Scientist: The target is a cation transporter from Micrococcales, possibly just one domain of it.

Target sequence: MENAPQGLDMAEVREHILALPHVIDVHDLHASLVASGTPVLSAHVTVEDSCMTDGHAATILAELQRCVAEHFDVSVEHSTFQIEPAAHRDQESIPH

Starting minibinder: SSPDEEEEAYLVSNAYYIVERRMKDPEAQEEVKKAIEKFVESDDDDVDEAFKELDSKDFSEDDKRVIRIIKIPLRRIARIRRRRRRRSQ

Every structure and binding outcome here is computed, not measured.

In the first round, is the R21→Y variant, edited in the binder's first helix, predicted to bind more tightly than the starting template?

Colleague: No, less tightly. Binder R21 rests against target I24 and forms a salt bridge with target E48. The tyrosine variant has no reliable pose, but losing that charge pairing may matter.

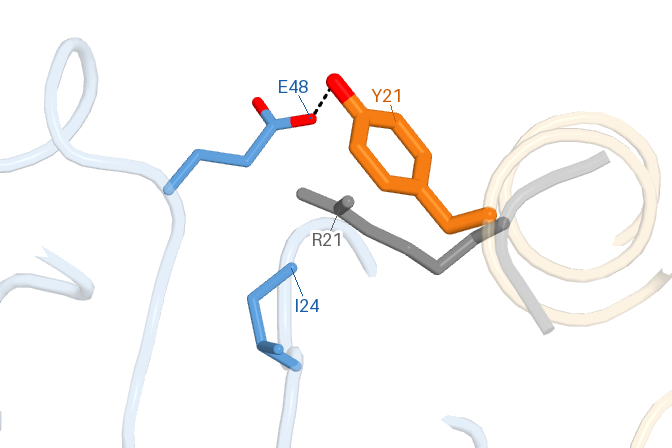
R21→Y near target I24 and E48, with the old side chain gray, the new one orange and target residues blue. In every panel, a dashed line is a polar contact in that particular model; the text follows the consensus of the predictions, so the two can differ.

Scientist: Is predicted binding gained or reduced with R21→K?

Colleague: Greatly reduced, again without a trustworthy pose. Lysine keeps the positive charge, so charge alone seems insufficient. Arginine's reach and flat, hydrogen-bonding tip may be what suits target I24 and E48. The template keeps R21.

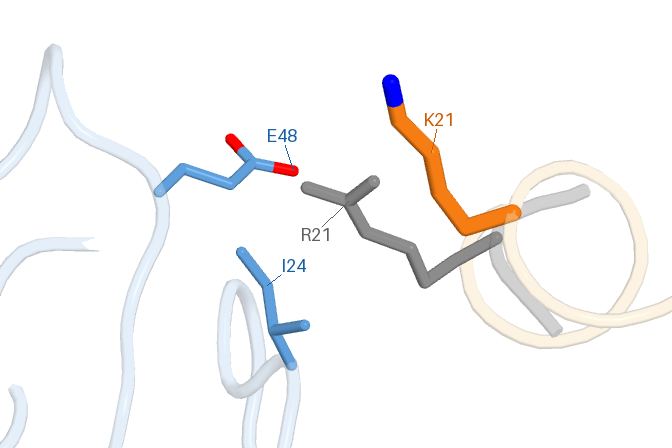
R21→K near target I24 and E48.

Scientist: Can you tell me whether R65→T, in the binder's fourth helix, improves or worsens modelled binding?

Colleague: Improves it, and T65 enters the template. The arginine has no lasting contact, while threonine just grazes target E15. Binder R22 also loses its hydrogen bond to the backbone of target L18, so the contacts don't explain the gain.

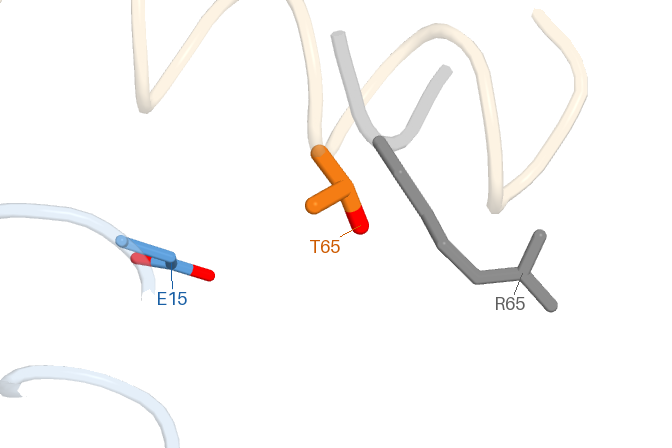
R65→T beside target E15.

Scientist: Is the N14→Q variant, in the first helix, expected to bind more tightly than this template?

Colleague: No, less tightly. Binder N14 hydrogen-bonds to the backbone of target A19 and lies against target P21. Glutamine carries the same amide one carbon farther out, which may fit poorly in this template, though its pose is too uncertain to say.

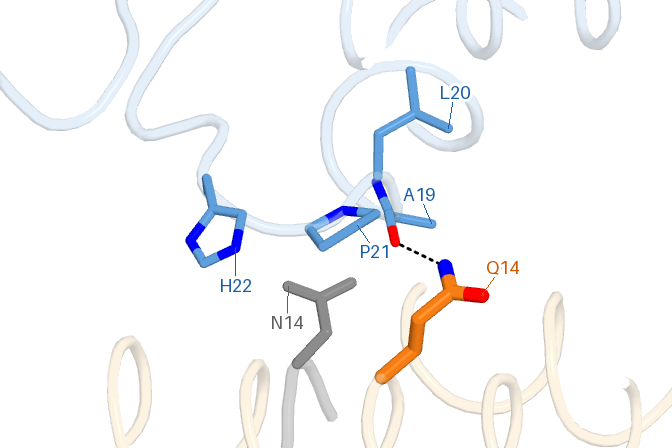
N14→Q near target A19, L20, P21 and H22.

Scientist: Is computed binding gained or reduced with R22→E in the first helix and R79→S in the fourth?

Colleague: Reduced. Binder R22 donates a hydrogen bond to the backbone of target I24, whereas glutamate only brushes that residue. Binder R79 skims target H71, and serine makes no stable contact. Binder R21 picks up a bond to the backbone of target V23. Losing the donor at 22 is a plausible cause, but the edits aren't tested separately.

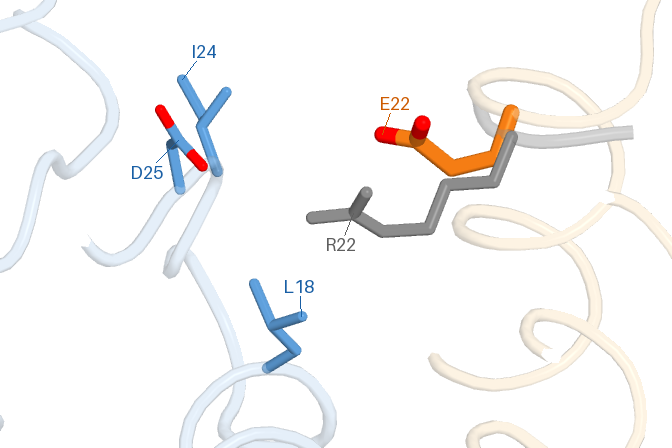
R22→E near target L18, I24 and D25.

Scientist: Does I72→Q, in the fourth helix, improve or worsen predicted binding?

Colleague: Worsens it badly. Binder I72 nestles against E15, H16 and A19 on a target helix. The variant can't be placed with confidence, but a flexible polar side chain is probably a poor substitute for a compact hydrophobic one there.

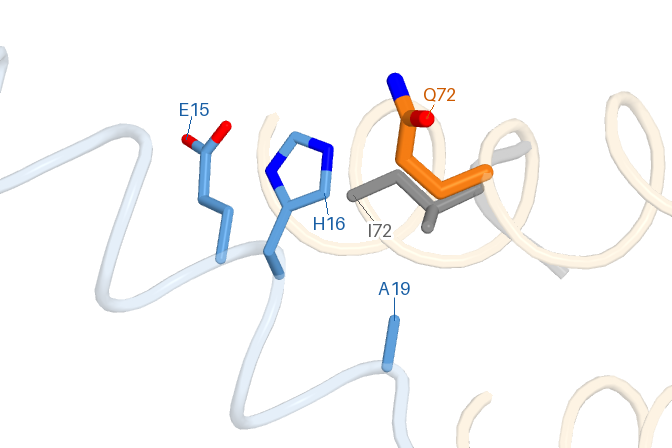
I72→Q, with the variant laid onto the earlier design's pose, near target E15, H16 and A19.

Scientist: Is the R76→E variant, one turn farther along, predicted to bind more tightly than the template?

Colleague: No, about as tightly. Binder R76 sits near target R66, another positive charge. Glutamate removes that pairing but finds no steady partner, so any repulsion seems to cost little. R76 stays.

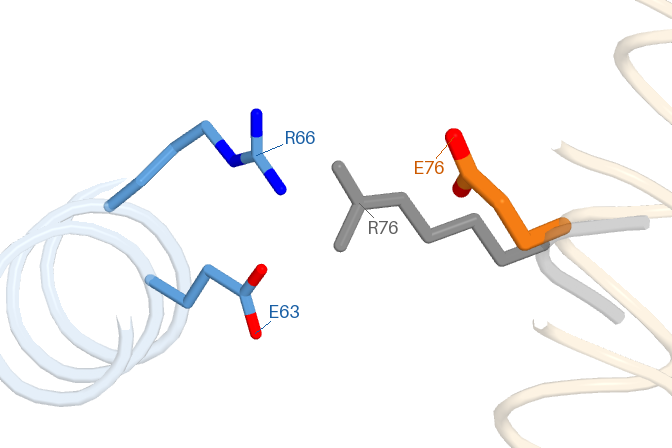
R76→E near target E63 and R66.

Scientist: Is modelled binding gained or reduced with N14→S?

Colleague: Sharply reduced, and no dependable pose emerges. Serine may be too short to replace asparagine's bond to the backbone of target A19 and its packing against target P21.

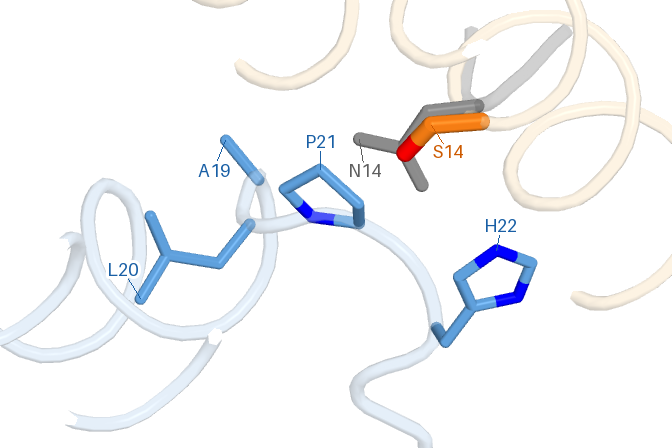
N14→S near target A19, L20, P21 and H22.

Scientist: Can you tell me whether P73→I, in the fourth helix, improves or worsens expected binding?

Colleague: Neither; it looks neutral. The binder's proline only grazes target A19, and isoleucine packs against it properly. That extra hydrophobic contact brings no evident benefit, so the template is unchanged.

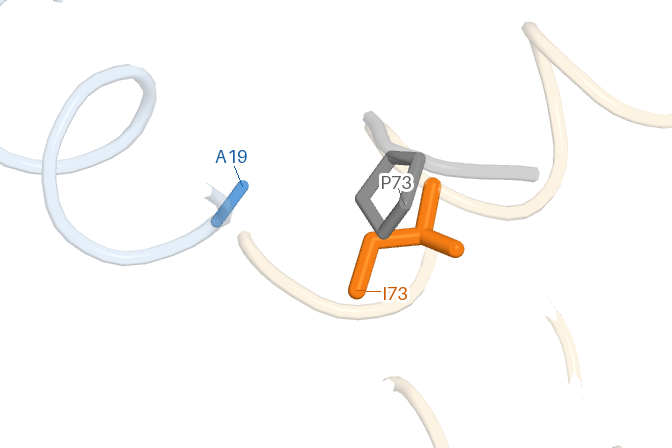
P73→I beside target A19.

Scientist: Does the P73→S variant bind more tightly than the template in the predictions?

Colleague: Yes, more tightly, and S73 is carried forward. Like proline, serine hardly touches target A19. Elsewhere, binder T65 now packs against target E15, while binder I18 loses contact with target A19. A small polar residue may let the helices settle differently. Removing proline seems insufficient by itself, since isoleucine does that too.

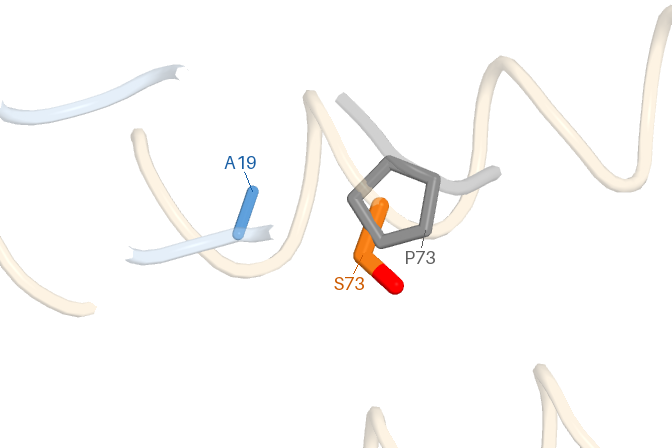
P73→S beside target A19.

Scientist: Is predicted binding gained or reduced with N14→H?

Colleague: Greatly reduced. Histidine still lies against target P21, but its backbone hydrogen bond goes to target L20 instead of A19. Binder R22 gains a salt bridge with target D25, and binder R76 meets target P21. These contacts don't account for the drop, though the rigid ring may fit the loop awkwardly.

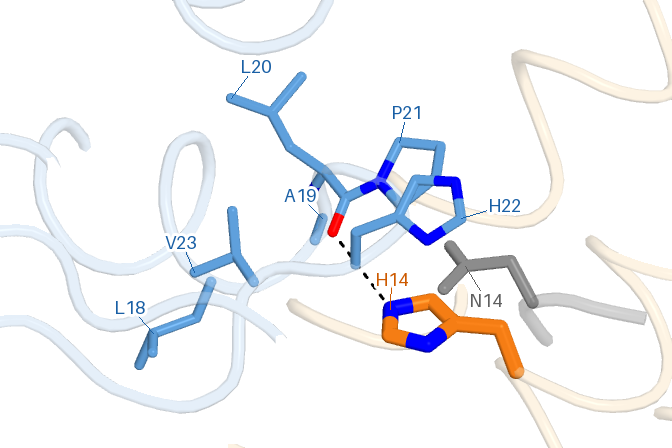
N14→H beside target residues L18 through V23.

Scientist: Do Y10→D and L11→Y, together in the first helix, improve or worsen computed binding?

Colleague: They improve it, and both join the template. Binder Y10 packs against target P21 and H22 and hydrogen-bonds to H22. Aspartate keeps that bond and the P21 contact. At binder position 11, leucine barely reaches target P21, while tyrosine packs against it, a pairing that suits aromatic rings and proline.

Binder S73 also packs against target A19 and bonds to its backbone, although binder E7 comes near the like-charged target E63. Neither edit can take the credit alone.

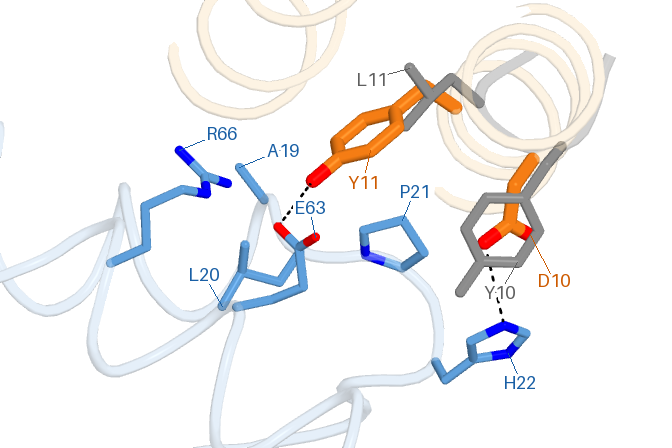
Y10→D and L11→Y near target A19 through H22, E63 and R66.

Scientist: Is the D62→E variant, in the fourth helix, expected to bind more tightly than the new template?

Colleague: No, about as tightly. Neither side chain holds a contact with the target, so the added length presumably has nothing to act on. D62 remains.

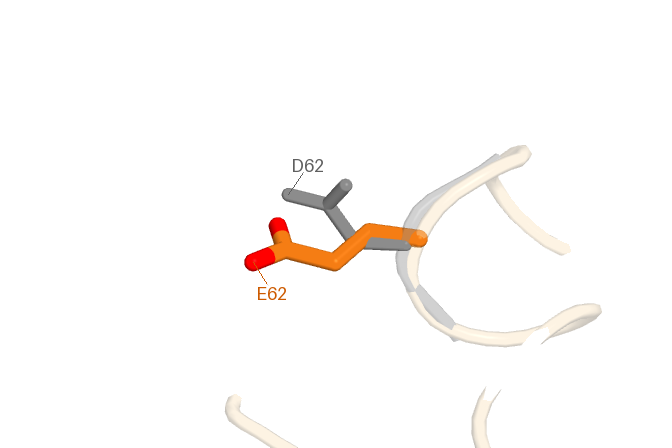
D62→E, with no target residue close enough to draw.

Scientist: On this template, is modelled binding gained or reduced with R76→E?

Colleague: Neither; it's essentially unchanged. This time the binder's glutamate forms a salt bridge with target R66, replacing the like-charge pairing. Water may compete well for those charges, leaving little net gain. The edit isn't kept.

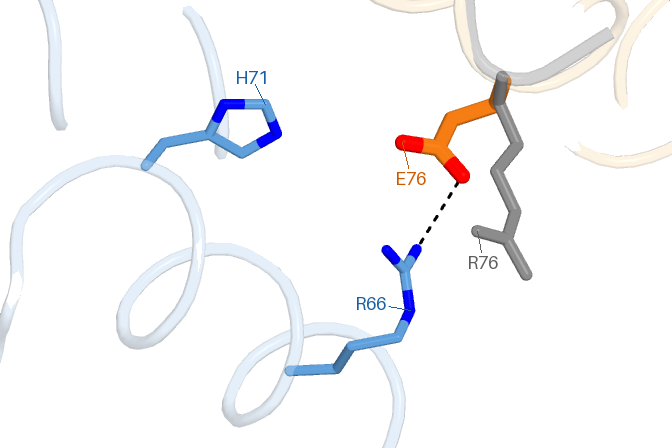
R76→E near target R66 and H71.

Scientist: Can you tell me whether N14→Q improves or worsens predicted binding on the current template?

Colleague: Improves it, and Q14 is adopted. Asparagine bonds to the backbone of target A19 and touches P21. Glutamine bonds to the backbone of target L18, L20, H22 and V23, and packs against A19, L20 and P21. Binder R22 gains a salt bridge with target D25, while binder S73 stops packing against target A19.

The longer amide, both donor and acceptor, appears to reach into the loop after the target helix. The same edit loses before the binder has D10, Y11 and S73, so some of those changes probably position it to do so.

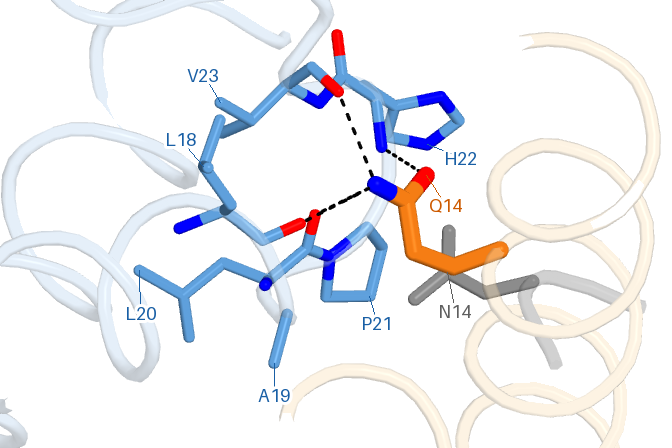
N14→Q beside target residues L18 through V23.

Scientist: Is the D44→T variant, edited in a binder loop, predicted to bind more tightly than the template?

Colleague: No, about as tightly. Neither residue engages the target steadily. Binder Y11 adds a contact with target L20, without apparent benefit, and D44 stays.

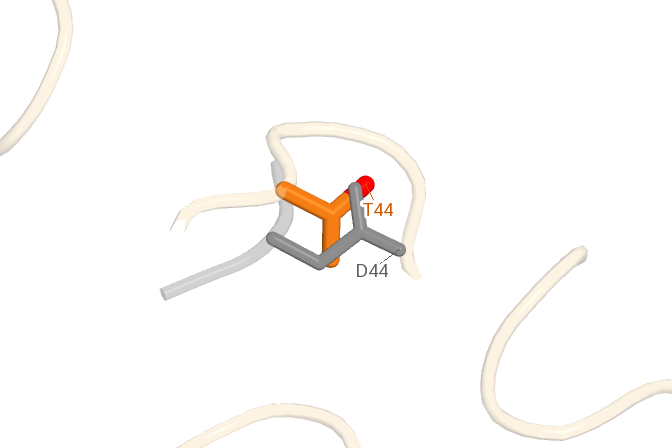
D44→T, with no target residue close enough to draw.

Scientist: Is expected binding gained or reduced with I72→K?

Colleague: Reduced. Lysine still packs against target E15 and H16 and forms salt bridges with target E12 and E15, but it gives up isoleucine's contact with target A19. Binder R79 also approaches the like-charged target R66. The new charge pairs apparently can't replace a snug hydrophobic fit.

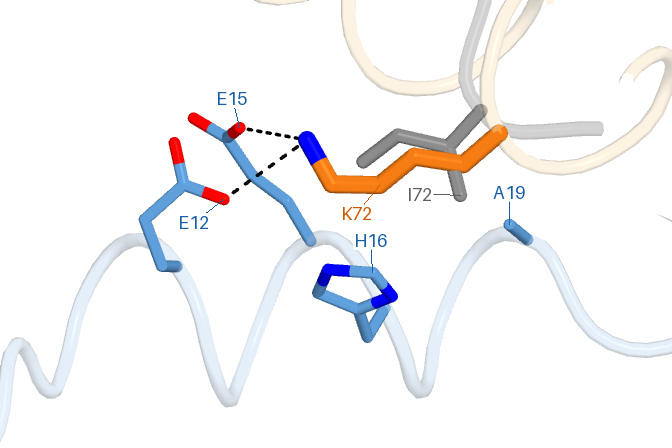
I72→K near target E12, E15, H16 and A19.

Scientist: Do Y11→H and I72→M together improve or worsen modelled binding?

Colleague: They worsen it. Histidine keeps tyrosine's contact with target P21. Methionine keeps target E15 and H16 but loses A19, and binder Q14 stops packing against that alanine too. This echoes the lysine result, suggesting that covering target A19 matters, but either edit could be responsible.

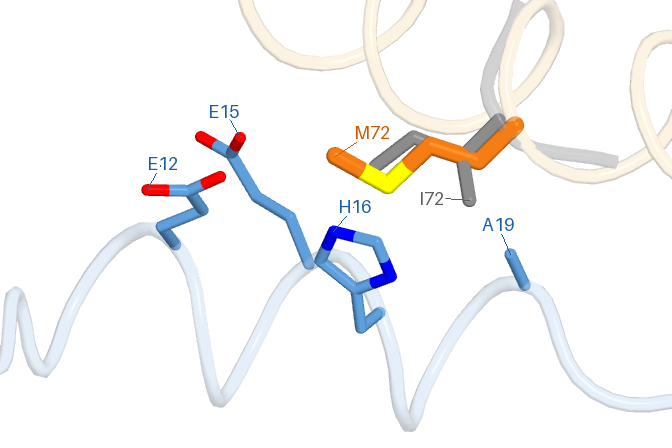
I72→M near target E12, E15, H16 and A19.

Scientist: Which design comes out best overall?

Colleague: The template carrying Y10→D, L11→Y, N14→Q, R65→T and P73→S. It is predicted to bind far better than the start, with a confidently modelled interface.

Final sequence: SSPDEEEEADYVSQAYYIVERRMKDPEAQEEVKKAIEKFVESDDDDVDEAFKELDSKDFSEDDKTVIRIIKISLRRIARIRRRRRRRSQ

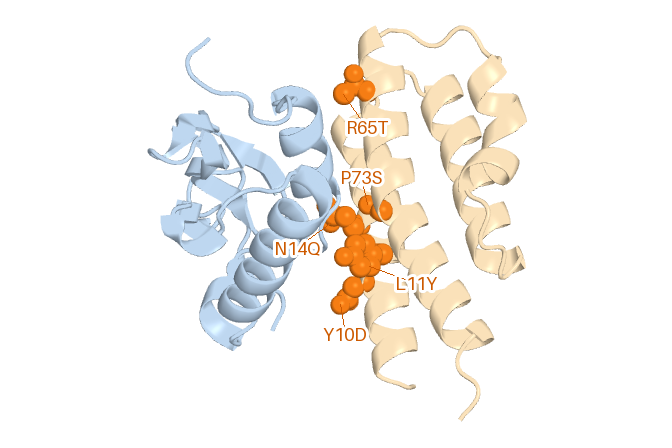
The final complex, with the target pale blue, the binder pale orange and side chains that differ from the start as orange spheres.

Scientist: What does this target want from a binder?

Colleague: The predictions favor hydrophobic packing on the target helix at E15 through A19, plus hydrogen bonds to the backbone of the following loop and strand.

On the binder's fourth helix, I69 and I72 supply the packing, with isoleucine favored over every replacement tried at 72. Binder R68 pairs with target E15, and small polar residues do well at 65 and 73, with T65 against target E15 and S73 bonded to the backbone of target A19.

On the binder's first helix, position 14 favors an amide: asparagine at first, then glutamine once D10, Y11 and S73 are present. Binder D10 and Y11 lie against target P21, and binder Y17 against target I24. Binder R22 bonds to the backbone of target I24 and pairs with target D25. Arginine is also favored at binder position 21, although that is tested only on the starting design, and its salt bridge to target E48 is absent from the final model.

The predictions argue against serine or histidine at binder position 14, tyrosine or lysine at 21, and glutamine or lysine at 72. The paired edits that remove R22 or put methionine at 72 also call for caution. Reversing the charge at 76, or editing 44 and 62 where there is no steady contact, offers no predicted gain.